Fitting an antibody to the UPF0473 protein GXX53_01210

This site poses a problem of mixed chemistry. A run of aspartates lies near exposed hydrophobic strands, a lysine and a helix bearing an arginine. A binder that covers these groups displaces their water and has to offer something in return. The target is the UPF0473 protein GXX53_01210 from a Tissierellia bacterium, possibly just one domain of it.

Target sequence: MRDKIVLLDEMGNEVEFEVVMKFGLDDSDYAVLLPVDDLENEMFLRFEIDENGKPILVPLDEYDKEYEVVKETYEEFKRERLQ

Starting antibody Fv: VH: DVQLQESGPSLVKPSQTLSLTCSVTGDSVTSRGWSWIRKFPGNRLEYMGYVRRDGETYYNPSLKSRISITRDTSKNQYYLDLNSVTTEDTATYYCANRRGEYWGQGTLVTVSA VL: DIVLTQSPATLSVTPGNSVSLSCRASQSELLLIHWYQQKSHESPRLLIKYDDILASGIPSRFRGRGRGTRFRLSINSVETEDFGMYFCQQQLVGYHTFGGGTKLEIK

Computed backbone of the complex, before any changes:
């Protein structure tokens, strides 16, 4: 069973996500989350450290090249796992 | 084919600086993050720190300000400097890329009077 | 600081049997766990990355899994080449820590 986490949406509501995958590219580490009630809306985030030294997840900007690279990497892993 | 090789002294006196070199072949020292790890007697591993591709460094807090990791792009090497050593710094020192895919063979450094 | 506690310290097994090695973290926040093997007189070898991704060239009899603070490395049908030390390692941006290791030895 995959880990679950709770994040806040733009309205401040709690949304529960399943952690589908974690992986690294270059010097950065990424997580892929799925809302527990919407299995087709993957969210792509980068691991970062806040000013207090605690790990956080920061959503990737859909318009950045980084987003496309991370999404493509995830799609490759997903294809390998479904075999 | 990436290969790493540690070099440096096998014996260092207390209070001196331990300086080690990692020679990198098969890749540029600026194309990856690079780390130093050591293994103490009794099979305990300690991650000492790493340098990122952009040159930023991250160090194990337990080493305080004693540690420095630097690179030389012209020689394709990176370095460990550990100041003010004591006998507790006796260990086998490894260089590795940050993601742990490639490791040197390790070099035993003994700190003794 | 995150402490990783590995158990058991030593695990004796007859080749052909399966084993599971434990790694427990002192904190549960957004951990990235990797597993390494180290045989006598060799450098560490990456086995599993990001909890459950098999590293390049590693046989599929190795499997990682984890949830919360509990992480496990499984070896199906242990082979004689598998005996040695196994370490879990957590990764946070900025620093990494290792567990104390489990020695896998022949029974």
């Amino acid at each position: 069973m995959r880990d679950k986490i709770v994040l806040l949406d733009e309205m401040g509501n709690e949304v529960e996500f399943e952690v589908v995958m974690k992986f690294g590219l270059d010097d950065s580490d990424y997580a892929v989350l799925l809302p527990v009630d919407d299995l087709e809306n993957e969210m792509f985030l980068r691991f970062e450290i806040d000013e207090n030294g605690k790990p956080i997840l920061v959503p990737l900007d859909e318009y950045d090249k980084e987003y496309e690279v991370v999404k493509e990497t995830y799609e490759e892993f997903k294809r390998e796992r479904l075999q | 084919d990436v290969q790493l090789q540690e070099s440096g002294p096998s014996l260092v006196k207390p209070s001196q600086t331990l300086s080690l070199t990692c020679s990198v072949t098969g890749d540029s020292v600026t194309s990856r993050g690079w780390s130093w790890i050591r293994k103490f007697p009794g099979n305990r591993l300690e991650y000492m720190g790493y340098v990122r591709r952009d040159g930023e460094t991250y160090y194990n807090p337990s080493l305080k300000s004693r540690i420095s990791i630097t690179r030389d792009t012209s020689k394709n090497q990176y370095y460990l400097d550990l100041n003010s050593v004591t006998t507790e710094d006796t260990a086998t020192y490894y260089c590795a890329n940050r993601r742990g895919e490639y490791w040197g063979q390790g070099t035993l450094v003994t700190v003794s009077a | 600081d995150i402490v990783l506690t590995q158990s058991p310290a030593t695990l004796s097994v007859t080749p052909g049997n399966s084993v599971s090695l434990s790694c427990r973290a002192s904190q549960s926040e957004l951990l990235l766990i990797h597993w390494y093997q180290q045989k006598s007189h060799e450098s560490p070898r990456l086995l599993i990355k990001y909890d459950d991704i098999l590293a390049s060239g590693i046989p599929s009899r190795f499997r990682g899994r984890g949830r919360g603070t509990r992480f496990r490395l499984s070896i199906n049908s242990v082979e004689t080449e598998d005996f040695g030390m196994y370490f879990c390692q957590q990764q946070l941006v900025g620093y990494h820590t290792f567990g104390g290791g489990t020695k896998l030895e022949i029974k």

All structures and outcomes here are computed, and none has been tested by experiment. Numbering runs sequentially along each chain, without an antibody scheme. Antibody residues are marked heavy-chain or light-chain, and each trial is compared with the best design so far.

Problem 1. What do light-chain L32E in CDR-L1 and I53D in CDR-L2 do together?

Solution. They are predicted to be harmful. Light-chain L32 lies against target K22, D29 and F47, whereas glutamate loses K22 and brings negative charge near D29. Aspartate at light-chain 53 gives up target F77, and light-chain Q91 loses its hydrogen bond to target D29. Repulsion and lost packing may both contribute.

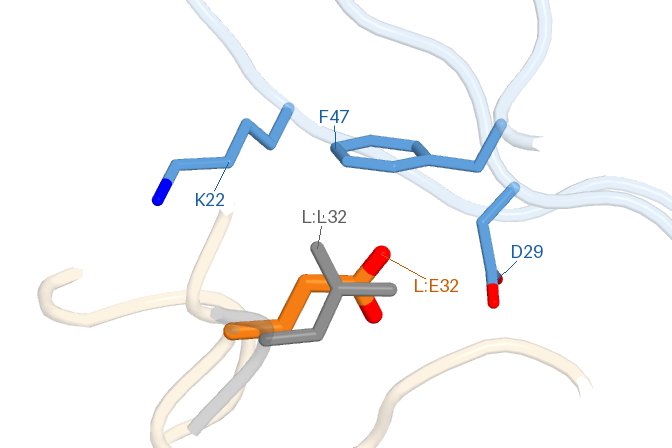
Light-chain L32E near target K22, D29 and F47, with the old side chain gray, the new one orange and target residues blue. Here and below, any dashes link polar atoms that lie close in one sampled model; the description keeps to bonds found in a majority of the models.

Problem 2. How does light-chain L30D, in CDR-L1, fare?

Solution. The modelled interaction gets much weaker. The leucine rests on target F47, P55, I56 and L57, while aspartate only grazes F47 and L57. A short, charged side chain probably cannot cover this hydrophobic patch or make up for the water it sheds there.

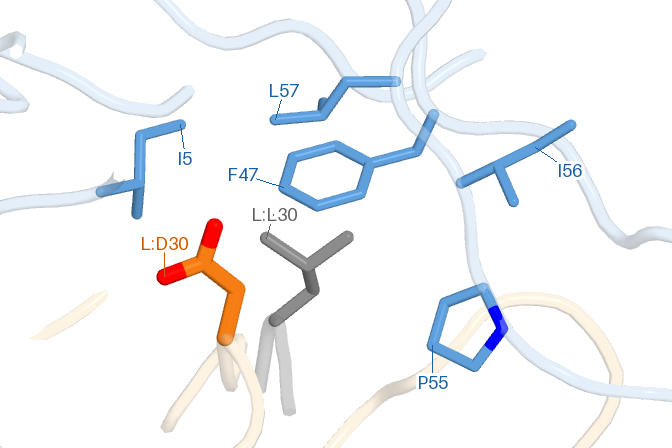
Light-chain L30D with target I5, F47, P55, I56 and L57.

Problem 3. What follows from heavy-chain R99N, in CDR-H3, with light-chain E29V and I53M?

Solution. The set is strongly disfavored by the calculation. Heavy-chain R99 forms a salt bridge with target D29 and hydrogen bonds to the backbone of D26 and S28. Light-chain E29 only brushes the target, and light-chain I53 meets target F77. The variant cannot be placed reliably, so losing the arginine is only a plausible cause.

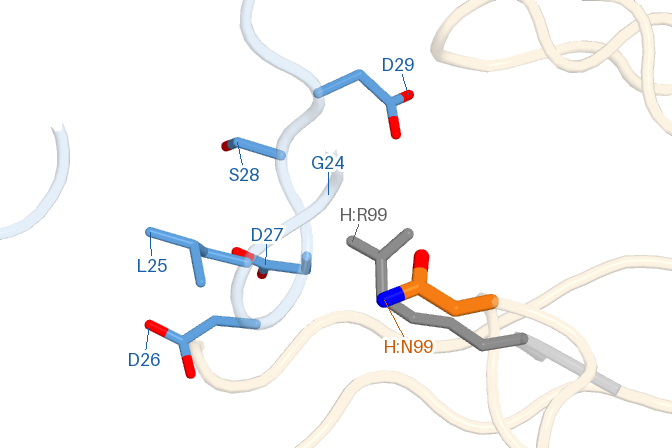
Heavy-chain R99N with target G24 through D29.

Problem 4. What happens when light-chain L32I joins V93G and G94E in CDR-L3?

Solution. The predicted effect is positive, and all three are carried forward. Isoleucine keeps target D29 and F47 but leaves K22, against which light-chain D51 now packs. Glycine gives up most of the valine's contact with target F47 and I49, and the glutamate finds no steady partner. These contacts do not clearly explain the gain.

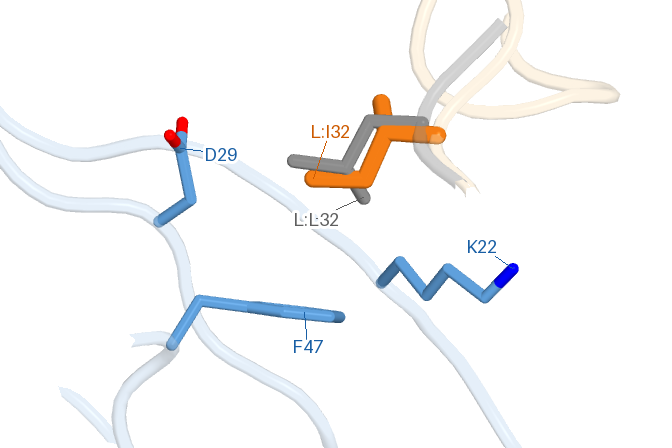
Light-chain L32I with target K22, D29 and F47.

Problem 5. How does the design respond to light-chain L31Q, Y50D and G93E?

Solution. The modelled interaction gets weaker. Light-chain Y50, in CDR-L2, spans target K22, F23 and G24 and hydrogen bonds to D29. Aspartate bonds to the G24 backbone but sets a like charge beside D29, and heavy-chain R99 loses both backbone hydrogen bonds. The glutamine keeps its backbone bond to target K22, and the glutamate makes no lasting contact. Disturbance around the aspartate run may be responsible.

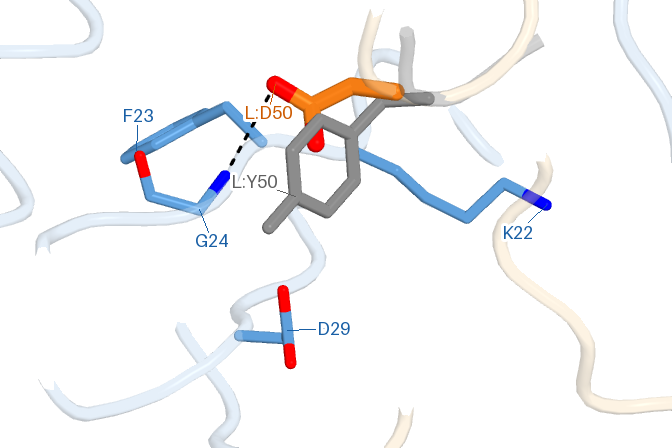
Light-chain Y50D with target K22, F23, G24 and D29.

Problem 6. What comes of heavy-chain R52S, in CDR-H2, with light-chain Y50G and D52E?

Solution. They are predicted to be very harmful. Serine scarcely reaches target D27, where the arginine packs, and glycine loses nearly all the tyrosine's contacts. The glutamate gains a salt bridge to target R81, which apparently cannot offset the removal of two large side chains.

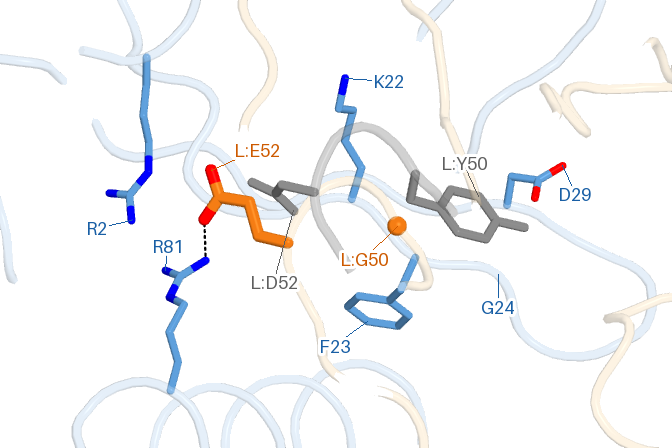
Light-chain Y50G and D52E with target R2, K22, F23, G24, D29 and R81.

Problem 7. How do heavy-chain R99W and light-chain I32T and D51E compare?

Solution. They are disfavored by the calculation. Tryptophan covers target G24, L25, S28 and D29 but forfeits the arginine's salt bridge. Threonine retains only target F47, while glutamate preserves the bridge to target K22. Extra bulk may be a poor substitute for charge pairing, though the three effects cannot be separated.

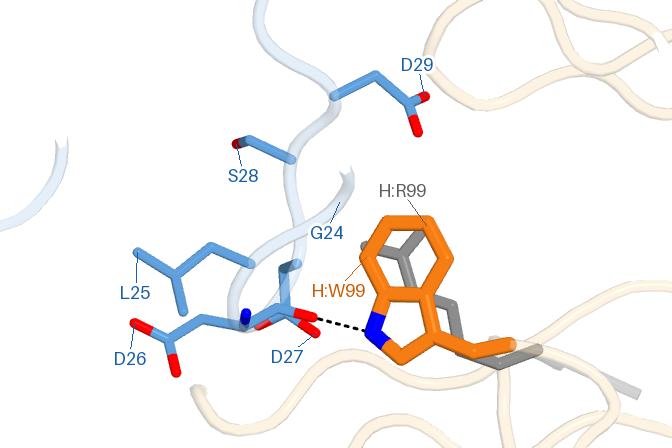
Heavy-chain R99W with target G24 through D29.

Problem 8. What does heavy-chain R53Y, in CDR-H2, do?

Solution. It is predicted to be harmless, with no real gain, and is not kept. Tyrosine stays against target D27 but loses the salt bridge to D26. That bridge seems dispensable, perhaps because a new backbone bond from heavy-chain G33 to target D27 compensates.

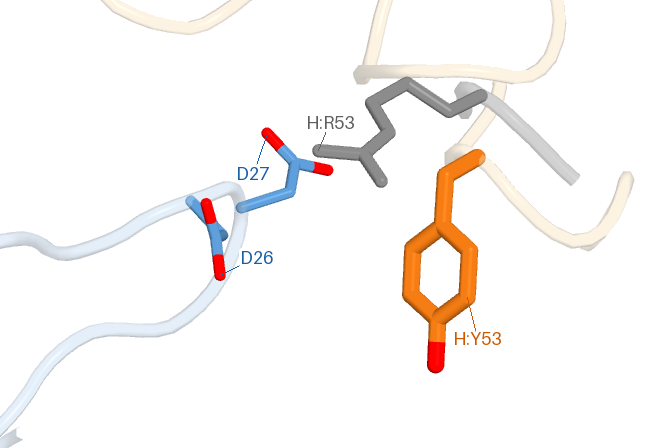
Heavy-chain R53Y with target D26 and D27.

Problem 9. What is the effect of light-chain L30I with I32M?

Solution. The predicted effect is negative. Isoleucine at light-chain 30 gains target I5 but loses P55 and I56. Methionine keeps target D29 and F47, while light-chain D51 stops packing against target K22. Both replacements are hydrophobic, so shape probably matters here too.

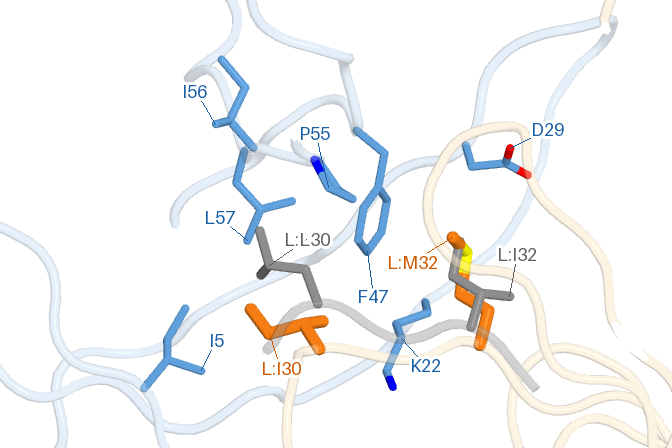
Light-chain L30I and I32M with target I5, K22, D29, F47, P55, I56 and L57.

Problem 10. How do light-chain L31G and G93F fare?

Solution. The modelled interaction stays about the same, and neither is kept. Glycine retains the backbone bond to target K22, and phenylalanine adds packing on target F47, E48 and I49. That gain may be offset as heavy-chain D54 approaches target D27 and light-chain E94 approaches target D29.

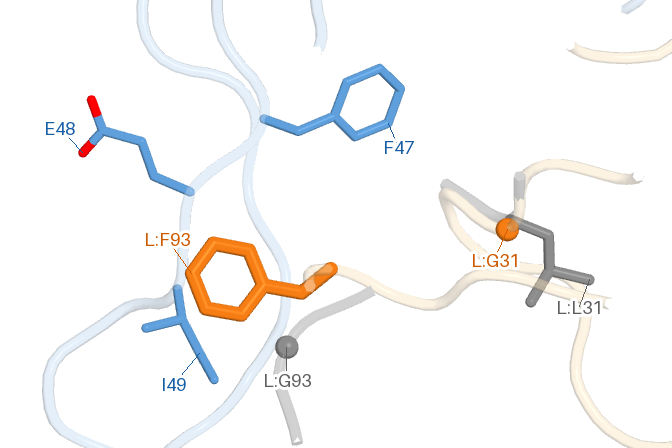
Light-chain G93F and L31G with target F47, E48 and I49.

Problem 11. What does light-chain L31S, in CDR-L1, do?

Solution. It is predicted to be helpful and is carried forward. Leucine and serine make the same backbone hydrogen bond to target K22, so the contacts do not explain the gain. A small polar side chain may simply suit a position with no target surface to cover.

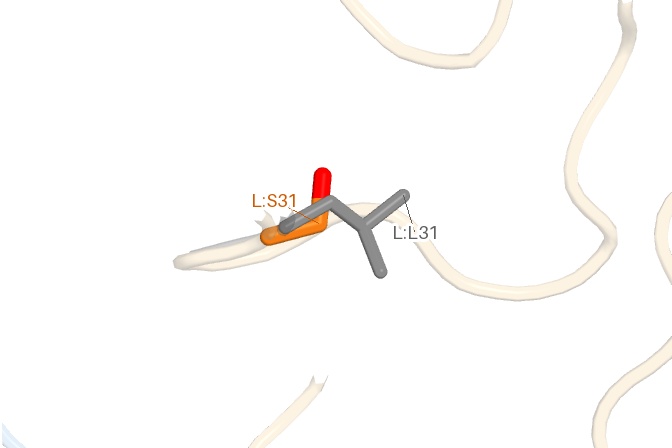
Light-chain L31S, with no target residue close enough to be drawn.

Problem 12. What follows from light-chain L30E with D52Y?

Solution. The modelled interaction gets far weaker. Glutamate reaches target F47 and L57 but loses the leucine's contacts with P55 and I56. Tyrosine trades the salt bridge to target R81 for packing and hydrogen bonds involving R81 and the V20 backbone. Given trial 2, the acid on the hydrophobic patch is the likelier cause.

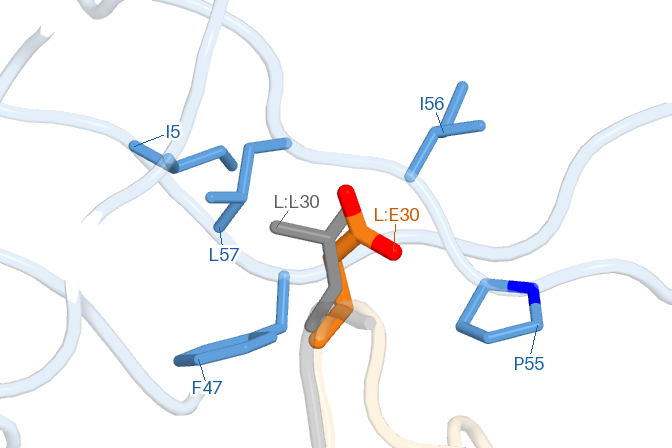
Light-chain L30E with target I5, F47, P55, I56 and L57.

Problem 13. How does light-chain Y95F, in CDR-L3, compare?

Solution. The predicted effect is neutral, and tyrosine stays. Phenylalanine keeps target G53 and loses K54, suggesting that the hydroxyl contributes little.

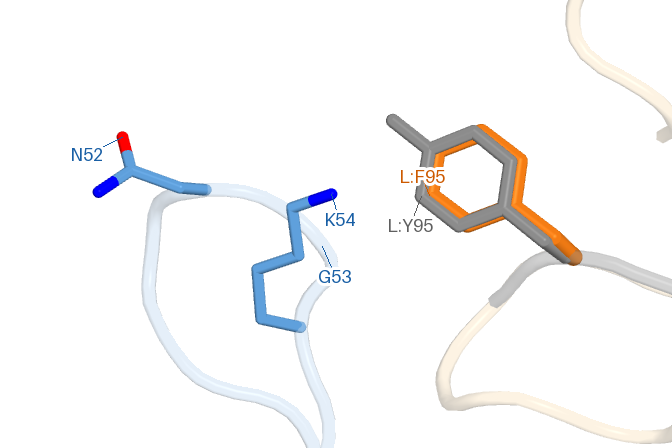
Light-chain Y95F with target N52, G53 and K54.

Problem 14. What happens with heavy-chain R53I and light-chain Y50E?

Solution. The pair is predicted to be harmless but is not kept. Isoleucine loses target D26 while holding D27. Glutamate packs against target K22 and F23, though it loses the hydrogen bond to D29 and sits near that charge. New contacts, from heavy-chain R52 to the target D27 backbone and from light-chain I53 to target F23, may compensate. An acid at light-chain 50 is therefore not always costly in the model.

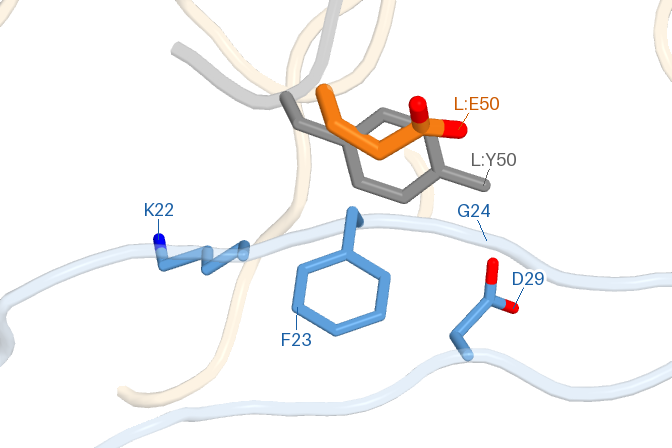
Light-chain Y50E with target K22, F23, G24 and D29.

Problem 15. What comes of heavy-chain R53Q with light-chain L92R, in CDR-L3?

Solution. The pair is favored by the calculation and carried forward. Glutamine gives up target D26 but keeps D27, and the new arginine lies against target P55 as leucine does. Target D27 gains hydrogen bonds from heavy-chain G33 and R52 and a salt bridge from heavy-chain R98. This richer network may explain the gain, but neither replacement can be credited alone.

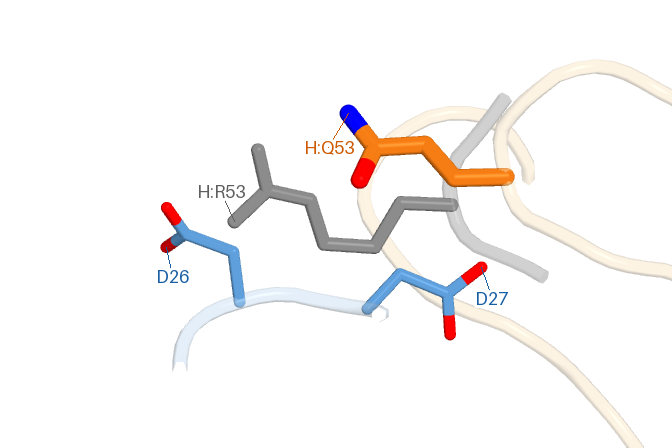
Heavy-chain R53Q with target D26 and D27.

Problem 16. What does light-chain I53W do?

Solution. The modelled interaction is essentially unchanged, so isoleucine stays. Tryptophan keeps target F77, exchanges F23 for M21 and R81, and bonds to the K22 backbone. Heavy-chain G33 loses its bond to target D27. The larger ring seems to fit without net benefit.

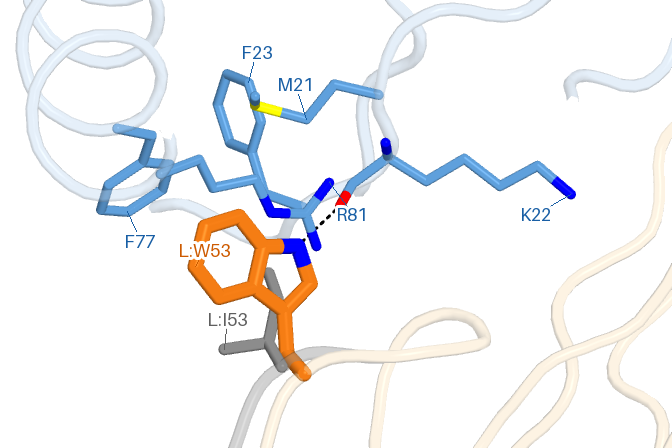
Light-chain I53W with target M21, K22, F23, F77 and R81.

Problem 17. How does heavy-chain R98K, in CDR-H3, fare with light-chain L30I and D51F?

Solution. The predicted effect is strongly negative. The replacements alter an arginine bridging target D27 and D29, the leucine on the hydrophobic patch, and an aspartate paired with target K22. No trustworthy binding pose emerges, so the new contacts are unknown and any of the three could be responsible.

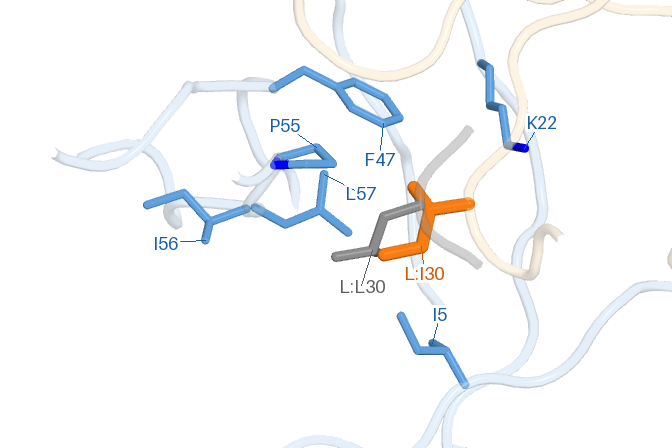
Light-chain L30I with target I5, K22, F47, P55, I56 and L57.

The best design overall comes from trial 15. It carries heavy-chain R53Q and light-chain L31S, L32I, L92R, V93G and G94E. Its interface is modelled with confidence and is strongly favored over the start.

Final design: VH: DVQLQESGPSLVKPSQTLSLTCSVTGDSVTSRGWSWIRKFPGNRLEYMGYVRQDGETYYNPSLKSRISITRDTSKNQYYLDLNSVTTEDTATYYCANRRGEYWGQGTLVTVSA VL: DIVLTQSPATLSVTPGNSVSLSCRASQSELSIIHWYQQKSHESPRLLIKYDDILASGIPSRFRGRGRGTRFRLSINSVETEDFGMYFCQQQRGEYHTFGGGTKLEIK

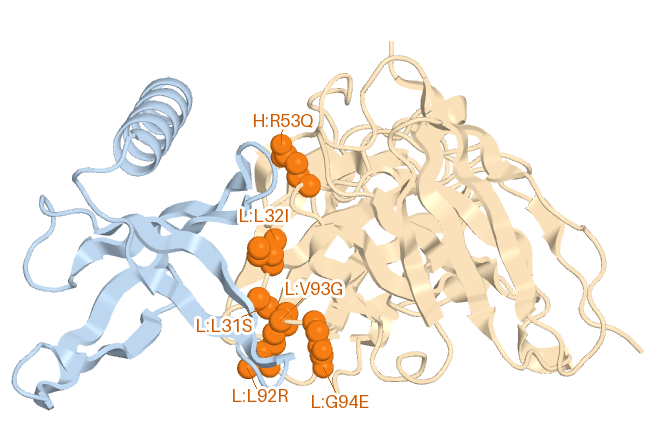
The whole final complex, with the target pale blue, the binder pale orange and side chains that differ from the start as orange spheres.

The predictions favor meeting target D27 and D29 with arginines at heavy-chain 52, 98 and 99, although these are only ever replaced in combination. Heavy-chain 53 needs no charge. The clearest preference is for leucine at light-chain 30, on the hydrophobic patch around target P55 and L57. Nearby, the favored design has isoleucine at light-chain 32 against target F47, and serine at light-chain 31, which binds through its backbone.

In CDR-L2, the predictions support acids at light-chain 51 and 52 facing target K22 and R81, and a hydrophobic side chain at light-chain 53 on target F77. Light-chain 50 appears to want enough length to lie along target K22 and F23, with tyrosine also bonding to D29. The calculations argue against acids on the hydrophobic patch, against stripping the charge partners from target D29, and against adding bulk merely to make more contacts.